The target is a bacterial phosphoribosylglycinamide formyltransferase.

Target sequence: MFNLYNIFMGIKEDIKILLVKENLSVPELAKRAGEFSGKKYTADGIYKKLNNRTMKYEEAQFLADVLGYKLEFVKK

Starting antibody Fv, with heavy and light chains each numbered sequentially: VH: EVQLQQSGPDLVKPGASVKISCKTSGYTFTISVYHWVKQSHGKSLEWIGGINTKYGTVSYNQKFKDKATMTVDKSSSTGYMELRSLTSEDSAVYYCTRLIYPPGSKKKIVYWGQGTLVTVSS VL: DIQMTQTTSSLSASLGDRVTITCSASQGITDTLNWYQQKPDGTVKLLIYYASNLFSGVPSRFSGSGSGTDYSLTISNLEPEDIATYYCQQSFDSPRTFGGGTKLEIK

Modelled complex:
Amino acid sequence: MFNLYNIFMGIKEDIKILLVKENLSVPELAKRAGEFSGKKYTADGIYKKLNNRTMKYEEAQFLADVLGYKLEFVKK
Amino acid sequence: EVQLQQSGPDLVKPGASVKISCKTSGYTFTISVYHWVKQSHGKSLEWIGGINTKYGTVSYNQKFKDKATMTVDKSSSTGYMELRSLTSEDSAVYYCTRLIYPPGSKKKIVYWGQGTLVTVSS
Amino acid sequence: DIQMTQTTSSLSASLGDRVTITCSASQGITDTLNWYQQKPDGTVKLLIYYASNLFSGVPSRFSGSGSGTDYSLTISNLEPEDIATYYCQQSFDSPRTFGGGTKLEIK
């Protein structure tokens, strides 16, 4: 029987997959994000938003761009 | 080859405006950040702000918020900074720098322009 | 704002010397520190990023170290082309801030 609150795939998993593909850590992502934005980024802040599922779409889009990726909606 | 070229020196009167350009040589860029830096004669470097080239989003040093406006023209690969209401305190060399991570590369690229001298004279 | 302090504003050394330039931050910056070289003609180059990473094309006689609030740049074998002013700069928080610079001269 399927249990609906076990698992969903979201930006946490997507960002972690991109980090693995690029061989980068969350602390390294935070440093690059800070350099691209001129704003404060910390690894803890990124971890908290990913773990709590509270990251805004615009921030996820920015972090993907920092990693060299593009978020898009693709029509089936 | 990627190269940052800034517009030439300006001699301007108090109260005028100046717009400094910073051009990437001939290549279409994806994501990068232009930063602008001020250096008054004999002084340290001051960060003015940064602009994301894809989204046009800006971050200003609060000190320069009412003095500087940064823009980017994606079609010409050119960043701009306009300084308004010029006074003698604005006389300085202004640098642009650009941060890029090339596609398929983990290596950071940072270029500095040659600097643009702005002289405000009475 | 995070203040960056280079207490030595001017330094003289002989060719071949080992030179260390220091920089302190008013709070921890998690190694998010750059070192820049500005030549007398105004040309600026990145030397070191993230406190200790040598930027591409920079001679290996340059090295960076430190953590927390205290950082240093070392030149292990001073050469004539190293005559310049050296700036530290934090990129941890807005606004980005520079140290006052350390001017290096050859005796």
């Amino acid at each position: 029987m399927f249990n609906l609150y076990n698992i969903f795939m979201g930006i946490k998993e997507d960002i972690k997959i991109l980090l693995v593909k690029e061989n980068l850590s969350v602390p390294e992502l935070a440093k690059r994000a800070g350099e691209f934005s001129g704003k404060k980024y910390t690894a803890d802040g990124i971890y908290k938003k990913l773990n709590n599922r509270t990251m805004k779409y615009e921030e996820a889009q920015f972090l993907a761009d920092v990693l060299g990726y593009k978020l898009e909606f693709v029509k089936k | 080859e990627v190269q940052l070229q800034q517009s030439g020196p300006d001699l301007v009167k108090p109260g005028a405006s100046v717009k400094i350009s910073c051009k990437t040589s001939g290549y279409t860029f994806t994501i990068s950040v232009y930063h602008w830096v001020k250096q008054s004669h004999g002084k340290s470097l001051e960060w003015i702000g940064g602009i994301n080239t894809k989204y046009g989003t800006v971050s200003y040093n609060q000190k320069f918020k009412d003095k500087a406006t940064m823009t980017v023209d994606k079609s010409s690969s050119t960043g701009y900074m306009e300084l308004r209401s010029l006074t003698s305190e604005d006389s300085a060399v202004y640098y642009c720098t650009r941060l890029i991570y090339p596609p398929g590369s983990k290596k950071k690229i940072v270029y500095w322009g040659q600097g643009t001298l702005v002289t405000v004279s009475s | 704002d995070i203040q960056m302090t280079q207490t030595t504003s001017s330094l003289s050394a002989s060719l071949g010397d080992r030179v260390t330039i220091t920089c302190s931050a008013s709070q921890g910056i998690t190694d998010t520190l750059n070192w820049y070289q500005q030549k007398p003609d105004g040309t600026v180059k990145l030397l070191i990023y993230y406190a200790s990473n040598l930027f591409s094309g920079v001679p290996s006689r340059f090295s960076g170290s430190g953590s927390g609030t205290d950082y240093s740049l070392t030149i292990s074998n001073l050469e004539p082309e190293d005559i310049a002013t050296y700036y530290c700069q934090q990129s941890f928080d807005s606004p980005r801030t520079f140290g006052g610079g350390t001017k290096l001269e050859i005796k």

The structures and binding effects described here, however plausible, are computed rather than measured.

Problem. Is the heavy K108Y variant predicted to bind more tightly or more loosely than the starting design, our baseline?

Solution. More loosely. Heavy Lys108 in CDR-H3 forms a salt bridge with target Glu35, which neutral tyrosine cannot reproduce. The variant cannot be reliably placed on the target, so the lost charge pairing is only a likely explanation. The baseline stands.

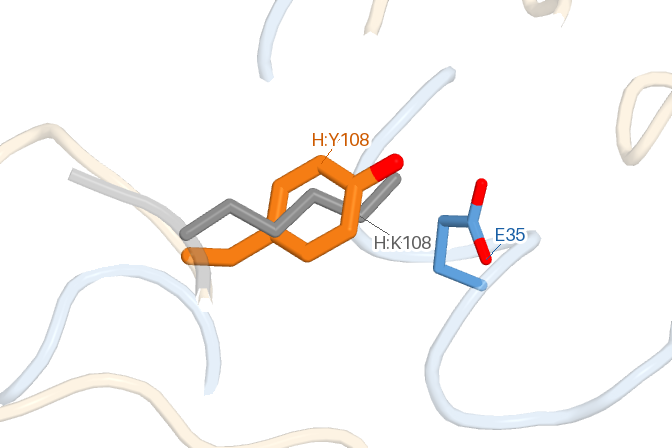
Heavy K108Y near target Glu35, with the old side chain gray, the new one orange and target residues blue. The close-ups each come from a single predicted structure, whose polar contacts are dashed; some don't hold up in repeat predictions, and the text doesn't count them.

Problem. Tighter or looser predicted binding after light S94A?

Solution. Neither, really. Serine and alanine both just graze target Gly38 from CDR-L3, so the hydroxyl seems to contribute little. Light Thr32 gains contact with target Lys31, but the baseline is unchanged.

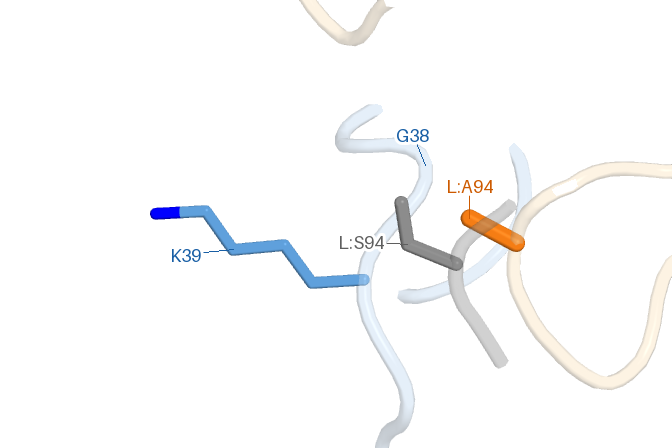
Light S94A with target Gly38 and Lys39.

Problem. Any predicted binding penalty from heavy L99N?

Solution. Yes, a penalty. Heavy Leu99 in CDR-H3 rests against target Glu35 and Phe36. Polar asparagine is probably a poor neighbor for that aromatic ring, although the variant's placement is too uncertain to confirm this. Leucine stays.

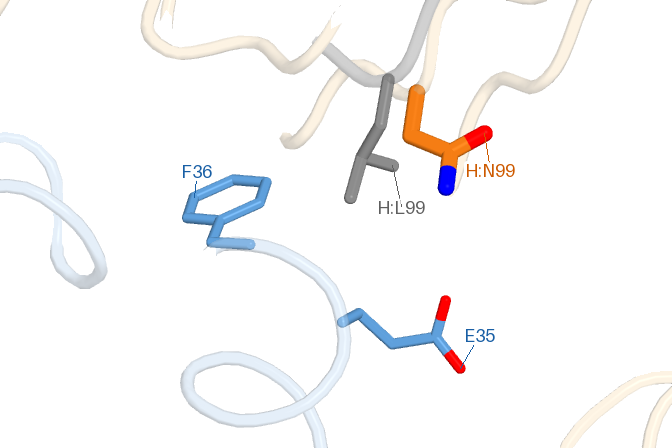
Heavy L99N with target Glu35 and Phe36.

Problem. Does light F92M undermine the baseline's modelled binding?

Solution. No, it keeps pace. Light Phe92 in CDR-L3 lies against target Lys40 and Thr42, whereas methionine only brushes Lys40. The ring appears dispensable, though the baseline retains it.

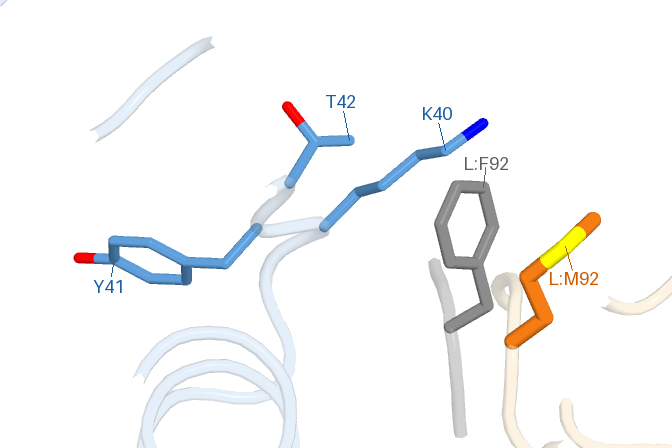
Light F92M with target Lys40, Tyr41 and Thr42.

Problem. Should we expect tighter or looser binding from heavy K54D, S59A and Y101N with light D31S?

Solution. Looser, and no reliable placement emerges. Heavy K54D turns a salt-bridge partner of target Asp65 into a like charge, while heavy Y101N removes a ring from target Arg32 and Phe36. Both are plausible causes, since heavy Ser59 and light Asp31 make only glancing contacts, but neither is isolated. All are discarded.

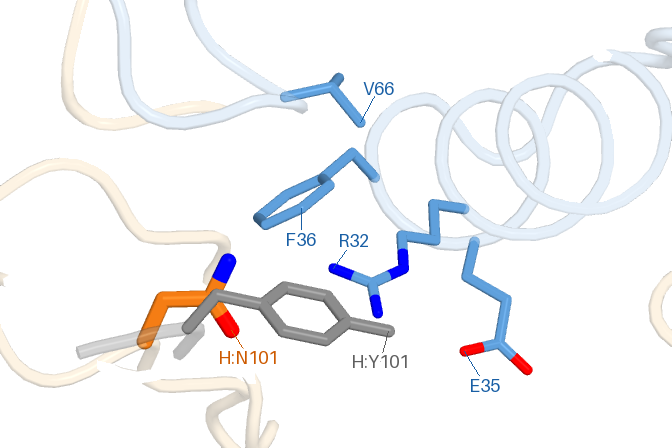
Heavy Y101N laid onto the earlier design's pose, with target Arg32, Glu35, Phe36 and Val66.

Problem. Tighter or looser modelled binding after heavy Y55L?

Solution. About the same. Heavy Tyr55 in CDR-H2 leans on target Gln61 and Asp65, hydrogen-bonding to the latter. Leucine merely skims Asp65, which suggests that this bond adds little. The baseline keeps tyrosine.

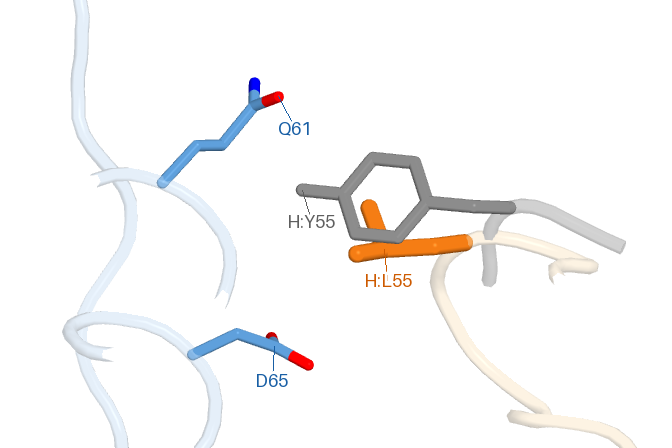
Heavy Y55L with target Gln61 and Asp65.

Problem. Any predicted penalty from heavy F29P, I31M, Y101F and S105T together?

Solution. None; it's a bonus, and this variant becomes the baseline. In CDR-H1, heavy Ile31 meets only target Asp65, whereas the longer, flexible methionine also reaches Phe36, Phe62 and Val66, a hydrophobic patch on the target's helices. Heavy Phe101 preserves the tyrosine's contacts with target Arg32 and Phe36 and adds Glu35. Heavy Thr105 newly grazes Arg32, and heavy position 29 has no steady contact before or after.

Elsewhere, light Arg96 gains a salt bridge to target Glu35, while heavy Leu99 loses target Phe36. Fuller hydrophobic burial may explain the gain, but no single mutation can claim it.

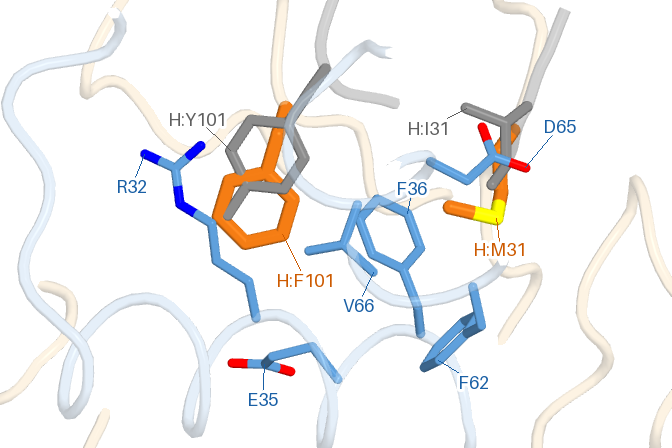
Heavy I31M and Y101F with target Arg32, Glu35, Phe36, Phe62, Asp65 and Val66.

Problem. Do heavy F101E and K106Q with light D93W and S94N undermine the baseline's predicted binding?

Solution. Yes, severely, and the variant's position is unresolved. Heavy F101E would put a negative charge beside target Phe36 and Glu35, where the ring sits. Heavy Lys106 adjoins target Asn23 and Leu24, light Asp93 meets target Lys40, and light Ser94 skims target Gly38. The glutamate is a reasonable suspect, but the effects cannot be separated. The baseline stands.

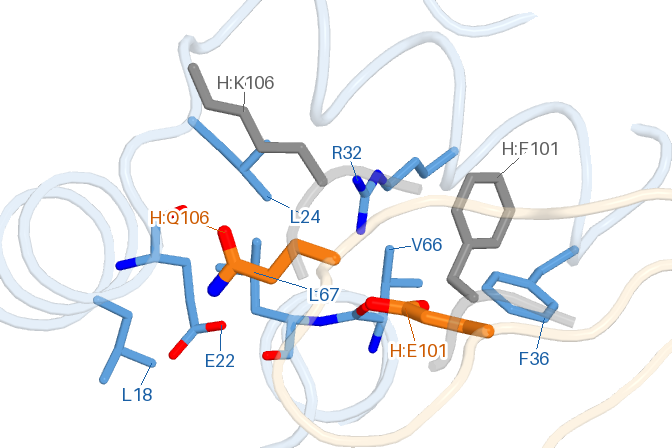
Heavy F101E and K106Q laid onto the earlier design's pose, with target residues including Glu22, Leu24, Arg32 and Phe36.

Problem. Do heavy N52R and K106V with light T30I and D93N tighten or loosen predicted binding?

Solution. They loosen it greatly, leaving no dependable model of the complex. Heavy Asn52 hydrogen-bonds to the backbone of target Phe36, where arginine may be too bulky. Valine shortens heavy Lys106's reach toward target Asn23 and Leu24, and light D93N removes a negative charge beside target Lys40. Light Thr30 bonds to target Lys31 through its backbone, which isoleucine could in principle preserve. The cause remains open, and none is kept.

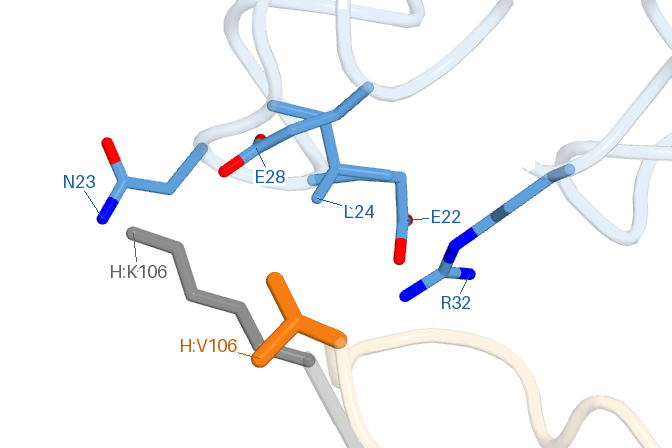
Heavy K106V with target Glu22, Asn23, Leu24, Glu28 and Arg32.

Problem. Tighter or looser computed binding after light T30S?

Solution. Neither. In CDR-L1, the backbone hydrogen bond to target Lys31 fades to a faint contact, apparently at little cost. Threonine stays.

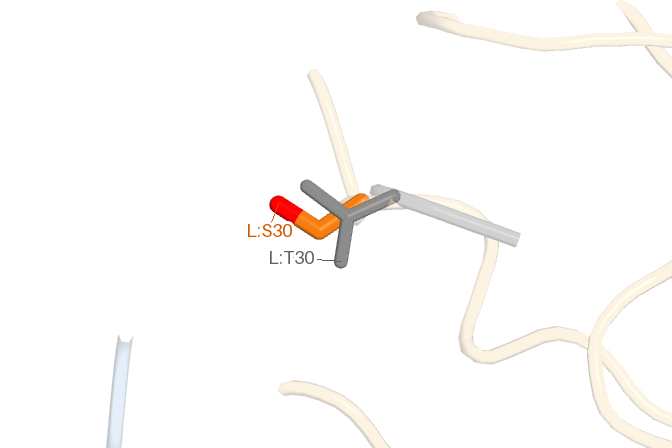
Light T30S, with no target residue close enough to draw.

Problem. Any predicted penalty from heavy K108Y on the present baseline?

Solution. Yes, again. The salt bridge to target Glu35 disappears, and the antibody adopts a different pose, with tyrosine against target Ile17 and Val20. The repeated setback suggests that heavy Lys108 helps anchor the binder, and it is retained.

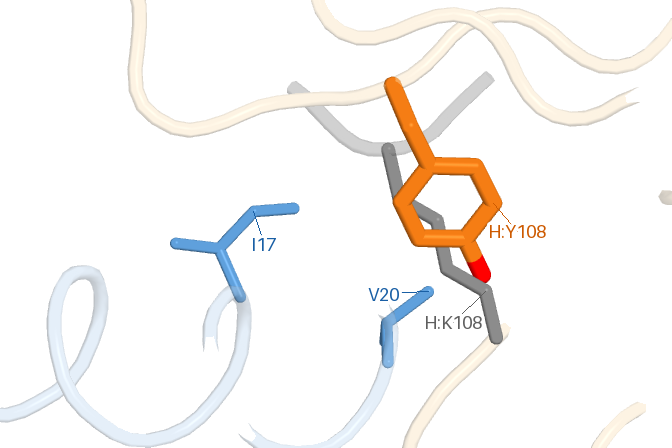
Heavy K108Y with target Ile17 and Val20, the old binder laid onto the new pose.

Problem. Does heavy F101S with light Y50L, D93F and R96N undermine modelled binding?

Solution. Yes, heavily, and the variant finds no trustworthy placement. It removes the heavy Phe101 ring from target Arg32, Glu35 and Phe36, and the light Tyr50 ring from target Lys31. It also neutralizes light Asp93 beside target Lys40 and light Arg96, which pairs with target Glu35. Any of these losses could contribute, and the baseline stands.

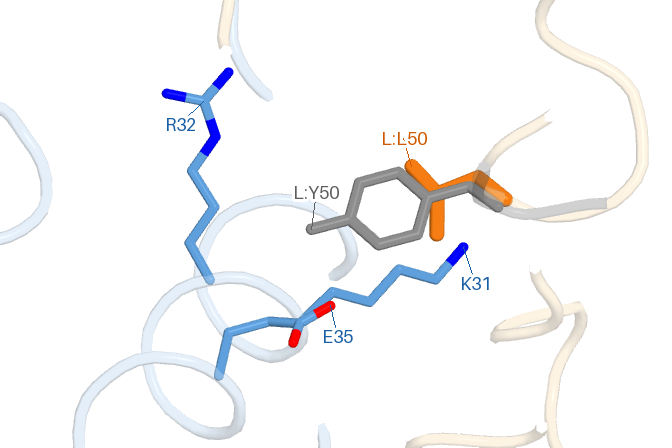
Light Y50L laid onto the earlier design's pose, with target Lys31, Arg32 and Glu35.

Problem. Are heavy N52I, Y55F and K106M with light Y50W expected to bind more tightly or more loosely than the baseline?

Solution. More loosely. Heavy Ile52 trades the hydrogen bond to target Phe36's backbone for contact with Phe62. Heavy Phe55 touches target Asp65 but cannot hydrogen-bond to it, heavy Met106 keeps target Leu24 but loses Asn23, and light Trp50 spans target Lys31 and now Arg32. Heavy Met31 also loses target Val66. The added hydrophobic surface seemingly fails to repay these losses, so the variant is dropped.

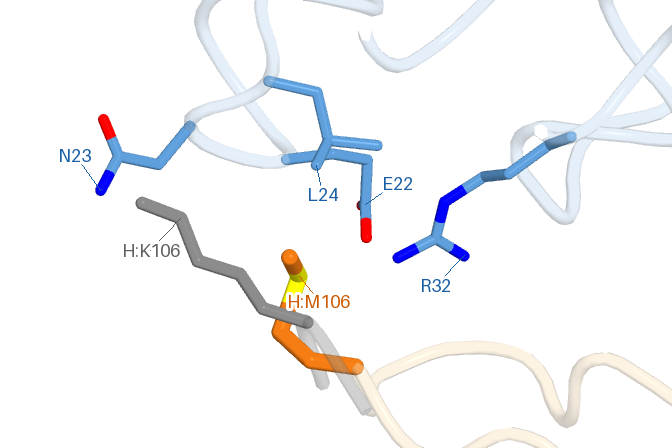
Heavy K106M with target Glu22, Asn23, Leu24 and Arg32.

Problem. Tighter or looser predicted binding after heavy T30P?

Solution. Tighter, making this the baseline. Neither threonine nor proline steadily touches the target, so direct contacts do not explain it. Proline may stiffen CDR-H1 next to heavy Met31. Meanwhile heavy Lys108 gains packing against target Glu35, and heavy Tyr55 loses target Phe62.

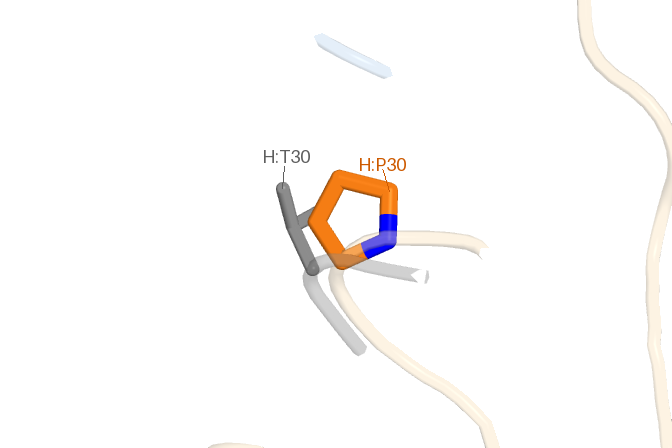
Heavy T30P, with no target residue near enough to draw.

Problem. Any computed penalty from light S52N?

Solution. None, and no bonus either. This CDR-L2 position makes no lasting target contact with either side chain. Heavy Tyr55 gains packing against target Asp65 and heavy Lys106 loses it against target Asn23, with little net effect. Serine stays.

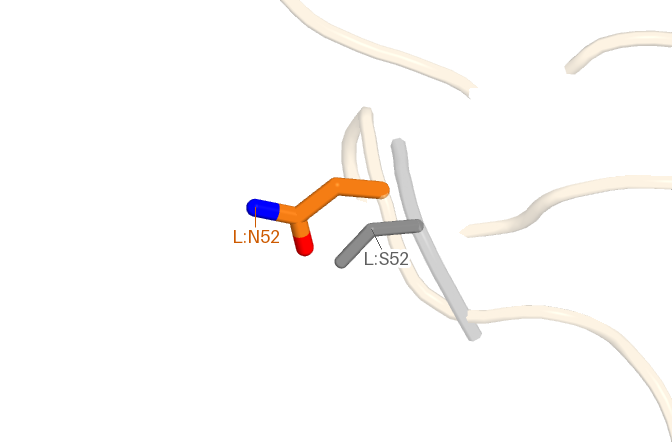
Light S52N, with no target residue in drawing range.

Problem. Does light S94A undermine the present baseline's predicted binding?

Solution. No, it holds level. Light Ser94 now hydrogen-bonds to the backbone of target Gly38, which alanine only brushes, so even this bond seems expendable. The baseline is unchanged.

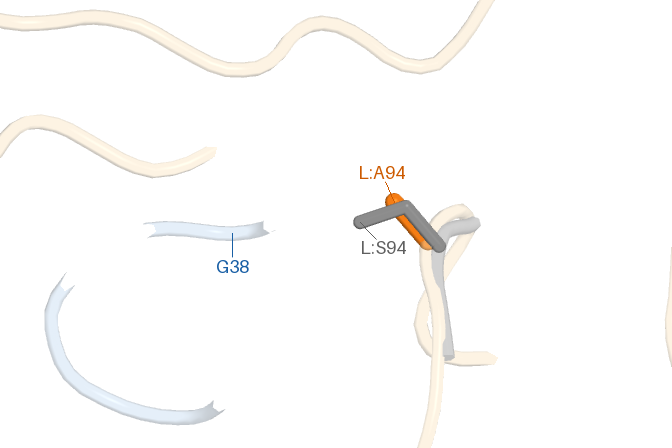
Light S94A with target Gly38.

The best design carries heavy F29P, T30P, I31M, Y101F and S105T. It is predicted to bind far better than the start, with moderate confidence in the interface.

Final sequence: VH: EVQLQQSGPDLVKPGASVKISCKTSGYTPPMSVYHWVKQSHGKSLEWIGGINTKYGTVSYNQKFKDKATMTVDKSSSTGYMELRSLTSEDSAVYYCTRLIFPPGTKKKIVYWGQGTLVTVSS VL: DIQMTQTTSSLSASLGDRVTITCSASQGITDTLNWYQQKPDGTVKLLIYYASNLFSGVPSRFSGSGSGTDYSLTISNLEPEDIATYYCQQSFDSPRTFGGGTKLEIK

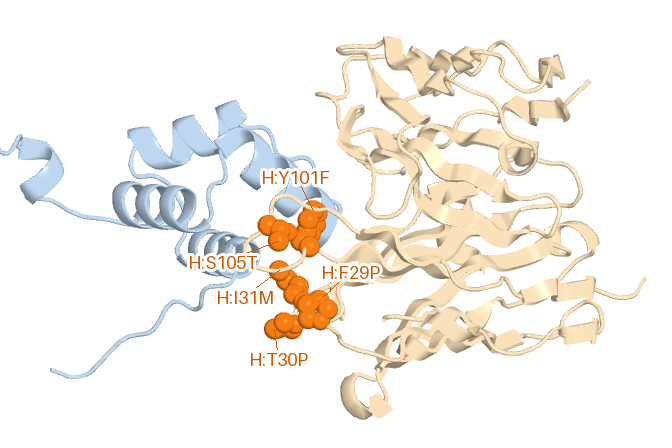
The whole final complex, with the target pale blue, the binder pale orange and side chains that differ from the start as orange spheres.

The predictions favor hydrophobic cover around target Phe36: a long, flexible methionine at heavy 31 that also reaches target Phe62 and Val66, an aromatic ring at heavy 101, and leucine at heavy 99. They favor positive charge facing the target's acids, most clearly heavy Lys108 at Glu35 and, less certainly, heavy Lys54 at Asp65 and heavy Lys106 at Glu28. Proline suits heavy 30, probably indirectly.

Heavy 55 and light 30, 52, 92 and 94 tolerate the substitutions tried, without predicted gain. The predictions argue against tyrosine at heavy 108 and asparagine at heavy 99. On the weaker evidence of combined mutations, they also discourage polar or acidic residues at heavy 101 and the replacement of heavy Asn52, heavy Lys106, light Tyr50 or light Asp93.